User: The target is a Dabb family protein from Propionibacteriales: MTAPHQAQPPLQHIVLLKFPQALTATDDAEMRAMVAGWPDAIGSMDELHFGGDLTGERTRGYQYLMFTVFADADTLASYVAHPAHQEFVAWLDARGCERLAFDYYLDESTRFA

The starting nanobody, numbered sequentially along its chain, is: QVQLQESGGGLVQPGGSLRLSCAASGRTDSIILMSWFRQAPGKEREFVAVAVWSSDKAFYADSVQGRFTVSRDDAKNTVYLQMNSLKPEDTAVYYCAIRTDDRSYNDPDYWGQGTQVTVSA

In silico complex, binder last:
């Protein structure tokens, strides 16, 4: 944390992924393997979950959700710039993946339980 | 903001080669990916290749795999697309595009104006 006087609340970063066609089993496994390597390679995330939608009916074609929590904006910025993350974004782009991202702070105004 | 300029397009016979260049200028310190797309008349723009700025990783569309190669010159903020064994179906306007730092949600952030490649028997 490099803020001058006060720690920032943790930052919730959620990204949904939508591929124009369902991934093959090989591509799905490759994608999951890349993300599974991030804790060792990047090491800055408080939470990392990555999963596929159970039903496929209510997500408007989005098939996967990545759930991340970072200690602050600086650690999120480091994650975005990290080579392992850049490779993942390139992998997604090569497959026409659309993303929907949603960020907010985890503080009293957003954390009810 | 970033400005992109493609060059190196032209007319070539089937089986020939061309090398496209994409030079980036302006606020280039936040570039994370540089990509090539192409658009043939009456068709949607399609992905060709992507280079990861911080490594030697690249990914290619199936239709160009093994024939096209990306490379870059960091000192010049320039990415190249070497196109070998060209076919008439490679005829298109080729665009370079980039993603910067934390703006990688959907489409690339900045696009060039395009350079024409024509492969004619």
């Amino acid at each position: 944390m490099t803020a001058p006087h006060q720690a920032q609340p943790p930052l919730q970063h959620i990204v949904l992924l939508k591929f124009p066609q369902a991934l093959t089993a090989t591509d799905d496994a490759e994608m999951r393997a890349m993300v599974a390597g991030w804790p060792d390679a990047i090491g800055s995330m408080d939470e990392l979950h990555f999963g596929g939608d159970l039903t496929g009916e209510r997500t408007r074609g989005y098939q996967y959700l990545m759930f991340t929590v970072f200690a602050d904006a600086d650690t999120l910025a480091s994650y975005v710039a990290h080579p392992a993350h850049q490779e993942f974004v390139a992998w997604l782009d090569a497959r026409g993946c659309e993303r929907l991202a949603f960020d907010y702070y985890l503080d009293e105004s957003t954390r009810f339980a | 903001q970033v400005q992109l300029q493609e060059s190196g397009g032209g007319l070539v016979q089937p089986g020939g080669s061309l090398r496209l260049s994409c030079a980036a200028s302006g606020r280039t310190d936040s570039i994370i990916l540089m990509s090539w797309f192409r658009q043939a008349p009456g068709k949607e723009r399609e992905f060709v290749a992507v280079a990861v700025w911080s490594s030697d990783k690249a990914f290619y569309a199936d239709s160009v795999q093994g024939r096209f190669t990306v490379s870059r010159d960091d000192a010049k903020n320039t990415v190249y697309l070497q196109m070998n064994s060209l076919k008439p179906e490679d005829t298109a306007v080729y665009y370079c595009a980039i993603r910067t730092d934390d703006r990688s949600y959907n489409d690339p952030d900045y696009w060039g104006q395009g350079t024409q490649v024509t492969v004619s028997a």

Expert: All the structures and binding effects discussed here are computed predictions, and none is a measurement.

User: The first round makes L33W, S54Y, R99H and S104N. Binder L33 in CDR1 rests on target V89 and A90, and S54 in CDR2 touches target P83 and hydrogen-bonds to Q86. In CDR3, binder R99 forms a salt bridge with target D93 near the target's own R99, which S104 grazes. Would I regret ordering this?

Expert: Probably; predicted binding gets much worse. The variant has no reliable placement on the target. The larger rings may crowd the helix, and histidine would likely lose the salt bridge, but no single substitution can be blamed.

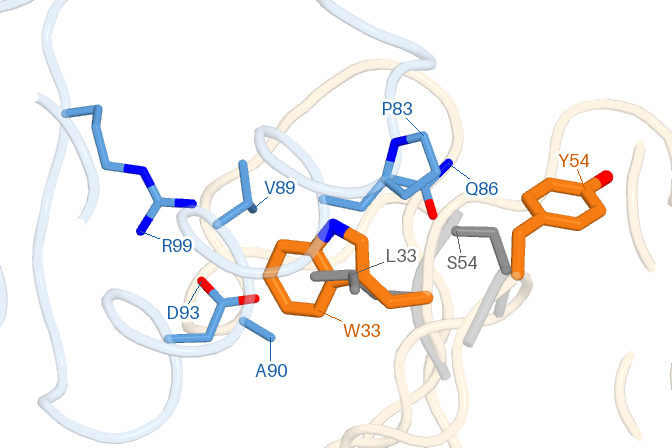
L33W and S54Y are overlaid on the earlier pose near target P83, Q86, V89 and A90, with old side chains gray, new ones orange and target residues blue. These views use one predicted model apiece and draw its polar contacts as dashes; the text counts only contacts that most of the models share.

User: Binder D102 in CDR3 just brushes target V80. Does D102E push affinity up or down?

Expert: Neither direction, the predictions suggest. The longer side chain reaches target H85 and hydrogen-bonds to it, but an exposed bond may gain little over bonding to water. The starting design remains the incumbent.

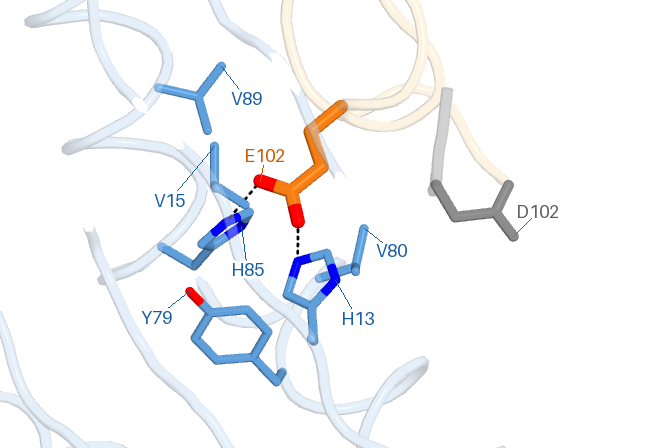
D102E is shown near target V80 and H85, with the old binder overlaid on the new pose.

User: In CDR2, binder V50 touches target A90, and F59 lies against E87, A90 and W91. Does the V50Y, F59W variant lose or gain affinity?

Expert: It is predicted to lose a great deal, and no convincing complex emerges. Both positions face the small target A90, so enlarging them together plausibly holds the surfaces apart.

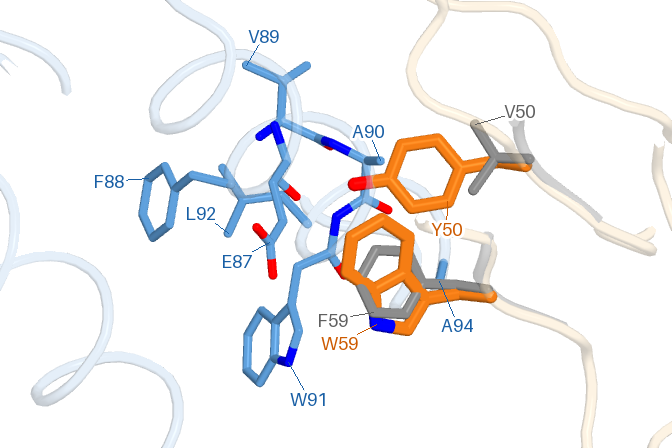
F59W and V50Y are overlaid on the earlier pose beside target E87, A90 and W91.

User: Binder Y105 in CDR3 touches target A101 and makes a backbone hydrogen bond with target R99. What happens to affinity when Y105Q is introduced along with F59G?

Expert: Predicted affinity falls. G59 holds no lasting contact, and Q105 only skims target R99. Losing the phenylalanine's nonpolar cover over A90 and W91 is a likely cost, though the two effects are not separated.

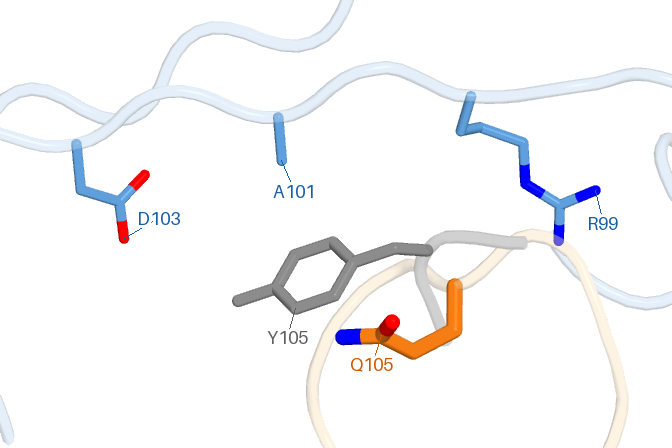
Y105Q is shown with target R99, A101 and D103.

User: Binder K57 in CDR2 leans on target E87. Does K57R weaken or strengthen the grip?

Expert: Neither; the modelled grip is essentially unchanged. R57 adds a salt bridge with E87, and binder N106 gains contact with target E98. Lysine already offers a positive charge there, which may explain the tie. K57 stays.

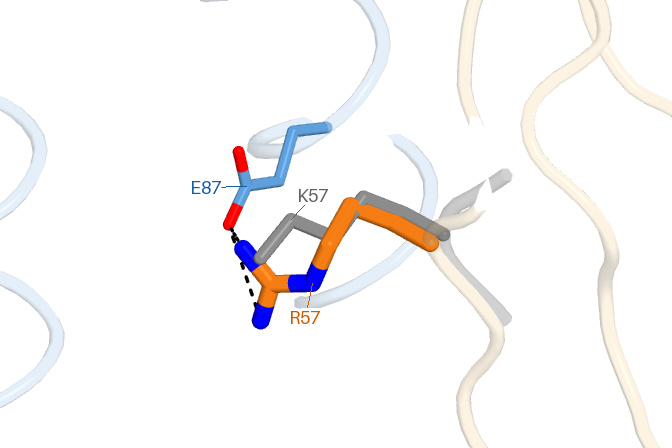
K57R is shown beside target E87.

User: Binder I32 in CDR1 touches target Q86, as S54 does, while L33 covers V89 and A90 and D102 brushes V80. Is I32P, L33Q, S54D and D102E an order I'd regret?

Expert: Probably; binding is predicted to worsen. P32 loses touch with the target, Q33 shifts to hydrogen-bond with the Q86 backbone, and D54 only grazes P83. Binder V52 also leaves Q86, although E102 meets V80 and K57 pairs with E87. Since D102E is neutral alone, I suspect the lost nonpolar contacts and the lost S54 hydrogen bond.

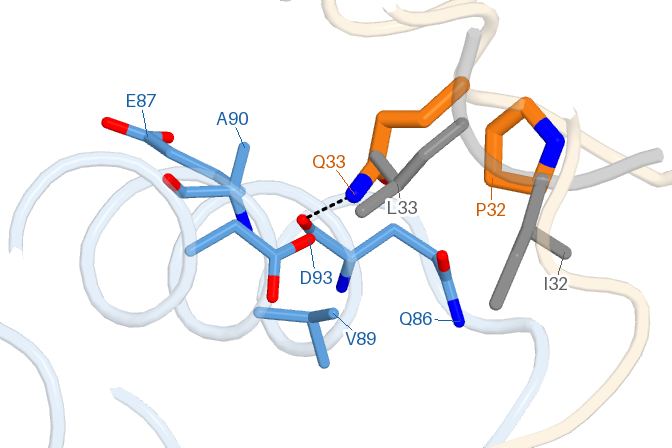
L33Q and I32P are shown with target Q86, V89 and A90.

User: Binder R99 pairs with target D93. In your opinion, does R99K move affinity up or down?

Expert: Neither way, as modelled. Lysine keeps the salt bridge and still sits near the like charge of target R99. Either long, positive side chain seems to serve, and the incumbent keeps arginine.

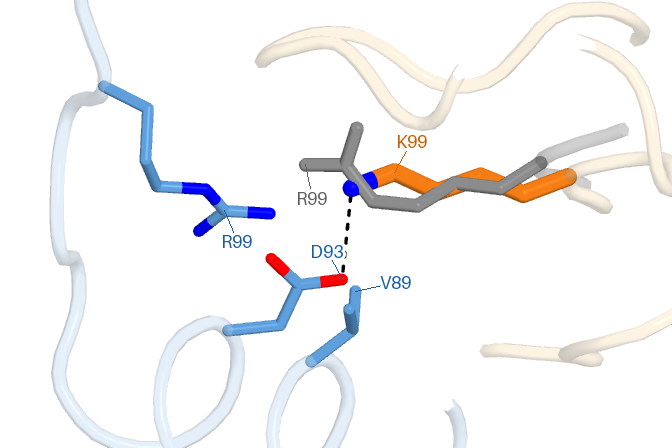
R99K is shown with target V89, D93 and R99.

User: At that same salt-bridging position, does R99Y lose or gain affinity relative to the incumbent?

Expert: It loses heavily in the prediction, with no dependable binding arrangement. Tyrosine cannot balance the charge of target D93, and its rigid ring may fit poorly. Given that lysine is tolerated, the positive charge probably matters.

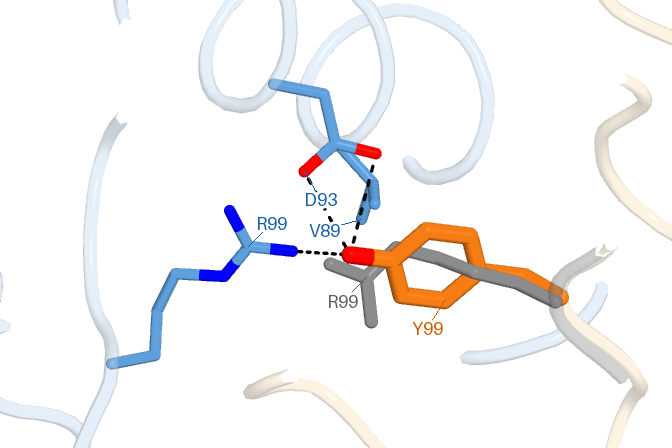
R99Y is shown with target V89, D93 and R99.

User: Binder F59 covers target E87, A90 and W91. What happens to affinity with F59Y alone?

Expert: Computed affinity holds steady, so F59 stays. Tyrosine gives up the E87 contact but still covers A90 and W91, suggesting that the ring does the useful work.

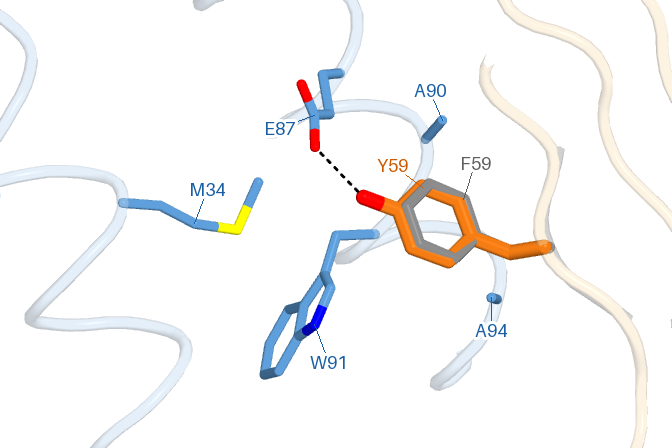
F59Y is shown near target E87, A90 and W91.

User: Binder S104 grazes target R99, while Y105 bonds to it through the backbone and touches A101. Do S104K and Y105S weaken or strengthen the grip?

Expert: They strengthen the predicted grip, and this variant becomes the incumbent. Neither new residue keeps a stable target contact, though binder N106 now lies against target R99. The contacts do not really explain the gain. Y105 proves dispensable here, which makes F59G the likelier culprit in their earlier pairing.

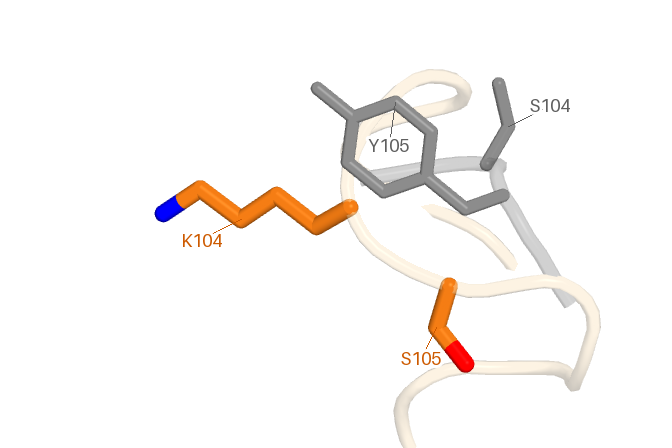
Y105S and S104K are shown with the old binder overlaid on the new pose and no target residue close enough to draw.

User: The next round makes S30N and I32M in CDR1, D56G in CDR2 and S105R in CDR3. Of the old residues, only I32 holds a target contact, with Q86. Would I regret ordering it?

Expert: No, it improves predicted binding, and all four substitutions carry forward. M32 still touches Q86, the others make no persistent contact, and binder N106 eases off target R99. Flexible methionine may fit the helix better, or the loops may settle differently, but the contacts leave the cause open.

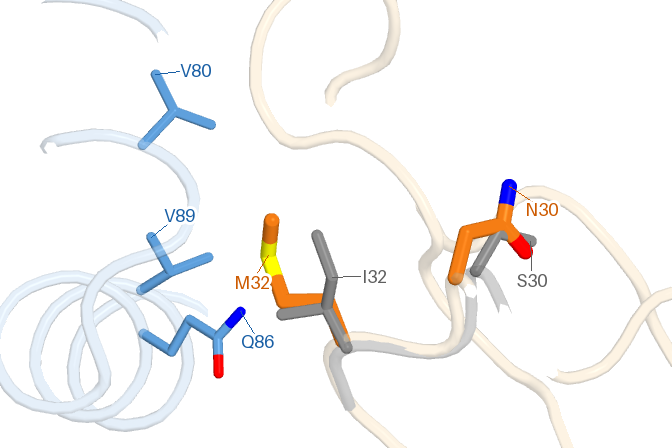
I32M and S30N are shown with target V80, Q86 and V89.

User: Binder D101 and K104 in CDR3 have no lasting target contact. Do D101G and K104S push affinity up or down?

Expert: Neither, it seems from the prediction, so the incumbent stands. G101 just reaches target V80, and S104 makes no firm contact. Binder D102 leaves target V89, and binder R103 loses its salt bridge with target D103, hinting that these contacts contribute little.

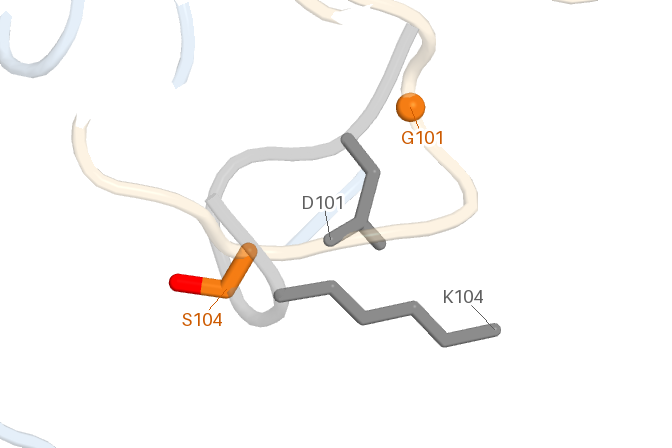
D101G and K104S are shown with no target residue near enough to draw.

User: In the incumbent, binder R103 in CDR3 has that salt bridge with target D103. Does the R103G variant lose or gain affinity?

Expert: It gains predicted affinity and becomes the incumbent. G103 makes a backbone hydrogen bond with target R99. Binder R99 now rests on target V89, binder D102 moves from V89 to V80, and binder K104 reaches target H13. Glycine's small size and backbone freedom probably let the loop settle closer, outweighing the salt bridge.

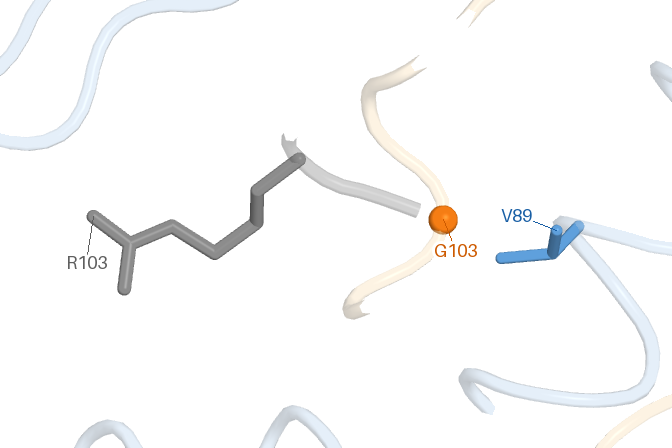
R103G is shown with target V89, the old binder overlaid on the new pose.

User: Binder L33 covers target V89 and A90, V52 in CDR2 touches Q86, binder R99 meets V89 and D93, and R105 skims target R99. What happens to affinity with L33G, V52I, R99S and R105Y?

Expert: Predicted affinity falls sharply, and the binder's position becomes uncertain. Stripping the leucine and the D93 salt bridge together is the likely cause, though the shares of the four substitutions are unknown.

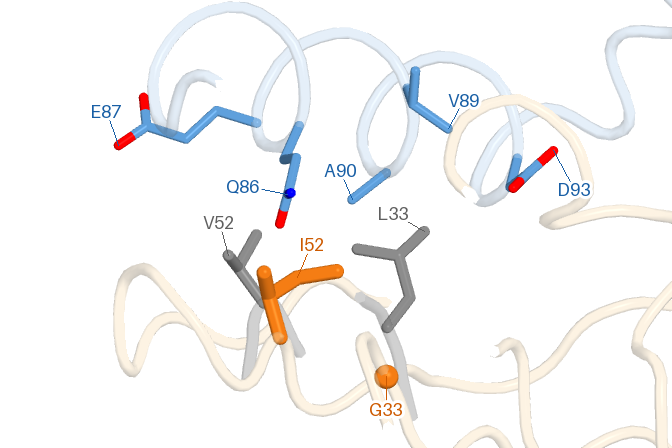
V52I and L33G are shown near target Q86, V89 and A90.

User: Binder M32 now spans target Q86 and V89. Does M32L weaken or strengthen the grip?

Expert: It weakens the modelled grip, so M32 stays. Leucine keeps Q86 but misses V89, while binder L33 picks up Q86. The starting isoleucine also touches only Q86, so methionine's longer, unbranched reach seems useful.

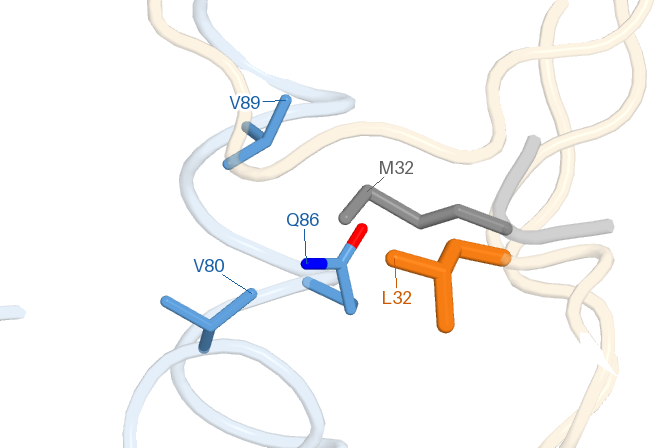
M32L is shown with target V80, Q86 and V89.

User: Binder L33 and F59 flank target A90, binder R99 pairs with D93, and G103 bonds to target R99. Would I regret ordering L33R, F59Y, R99L and G103D?

Expert: Probably; expected binding gets worse, and the pose shifts. R33 keeps V89 and A90, bonds to Q86 and takes over the D93 salt bridge, near the like charge of target R99. L99 hardly reaches D93, binder D103 loses glycine's backbone bond, and Y59 bonds to the E87 backbone. Despite other new hydrogen bonds, binder M32 leaves V89, S54 loses its Q86 bond and K104 leaves H13. The replacement salt bridge may soften the loss, but that is not isolated.

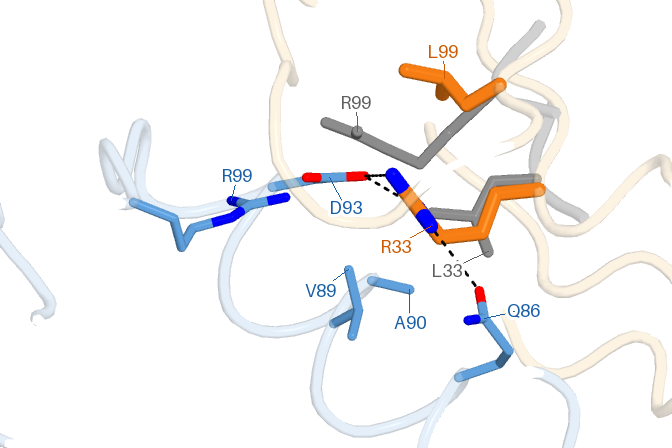
L33R and R99L are shown with target Q86, V89, A90, D93 and R99.

User: Which design comes out best, and what does this target want from a binder?

Expert: The best is the incumbent from the R103G round: QVQLQESGGGLVQPGGSLRLSCAASGRTDNIMLMSWFRQAPGKEREFVAVAVWSSGKAFYADSVQGRFTVSRDDAKNTVYLQMNSLKPEDTAVYYCAIRTDDGKRNDPDYWGQGTQVTVSA

It differs from the start by S30N, I32M, D56G, R103G, S104K and Y105R, and is predicted to bind far better, with a confidently modelled interface.

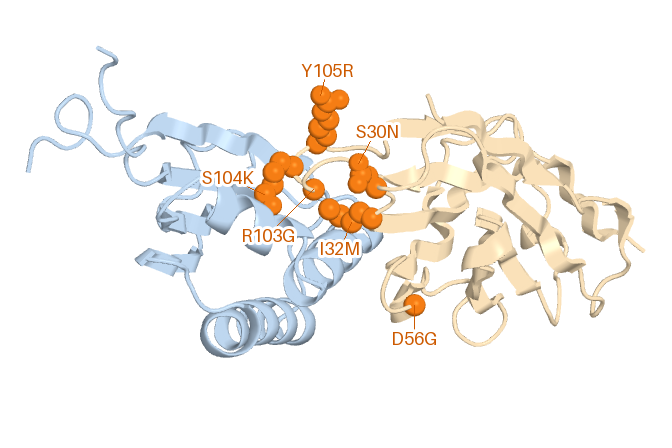
The whole final complex is shown with the target pale blue, the binder pale orange and the side chains that differ from the start as orange spheres.

The predictions favor close nonpolar cover of the target helix from Q86 to A94. That means binder M32 reaching Q86 and V89, L33 on V89 and A90, compact V50 and V52 on A90 and Q86, framework F47 on A94, and phenylalanine or tyrosine at 59 over A90 and W91. Binder S54 hydrogen-bonds to Q86, and lysine or arginine at 57 faces E87. Several of these positions are never varied alone, so their individual worth is less certain.

In CDR3, the predictions favor a long positive side chain at 99 for target D93, and glycine at 103. In the final model, binder G103 and N106 hydrogen-bond with target R99, while binder K104 lies against target H13, V15 and A101 and bonds to H85.

They argue against removing the charge at binder 99, putting leucine at 32, and combinations that crowd or strip the side chains around target A90. Extra hydrogen bonds or salt bridges do not by themselves promise better predicted binding.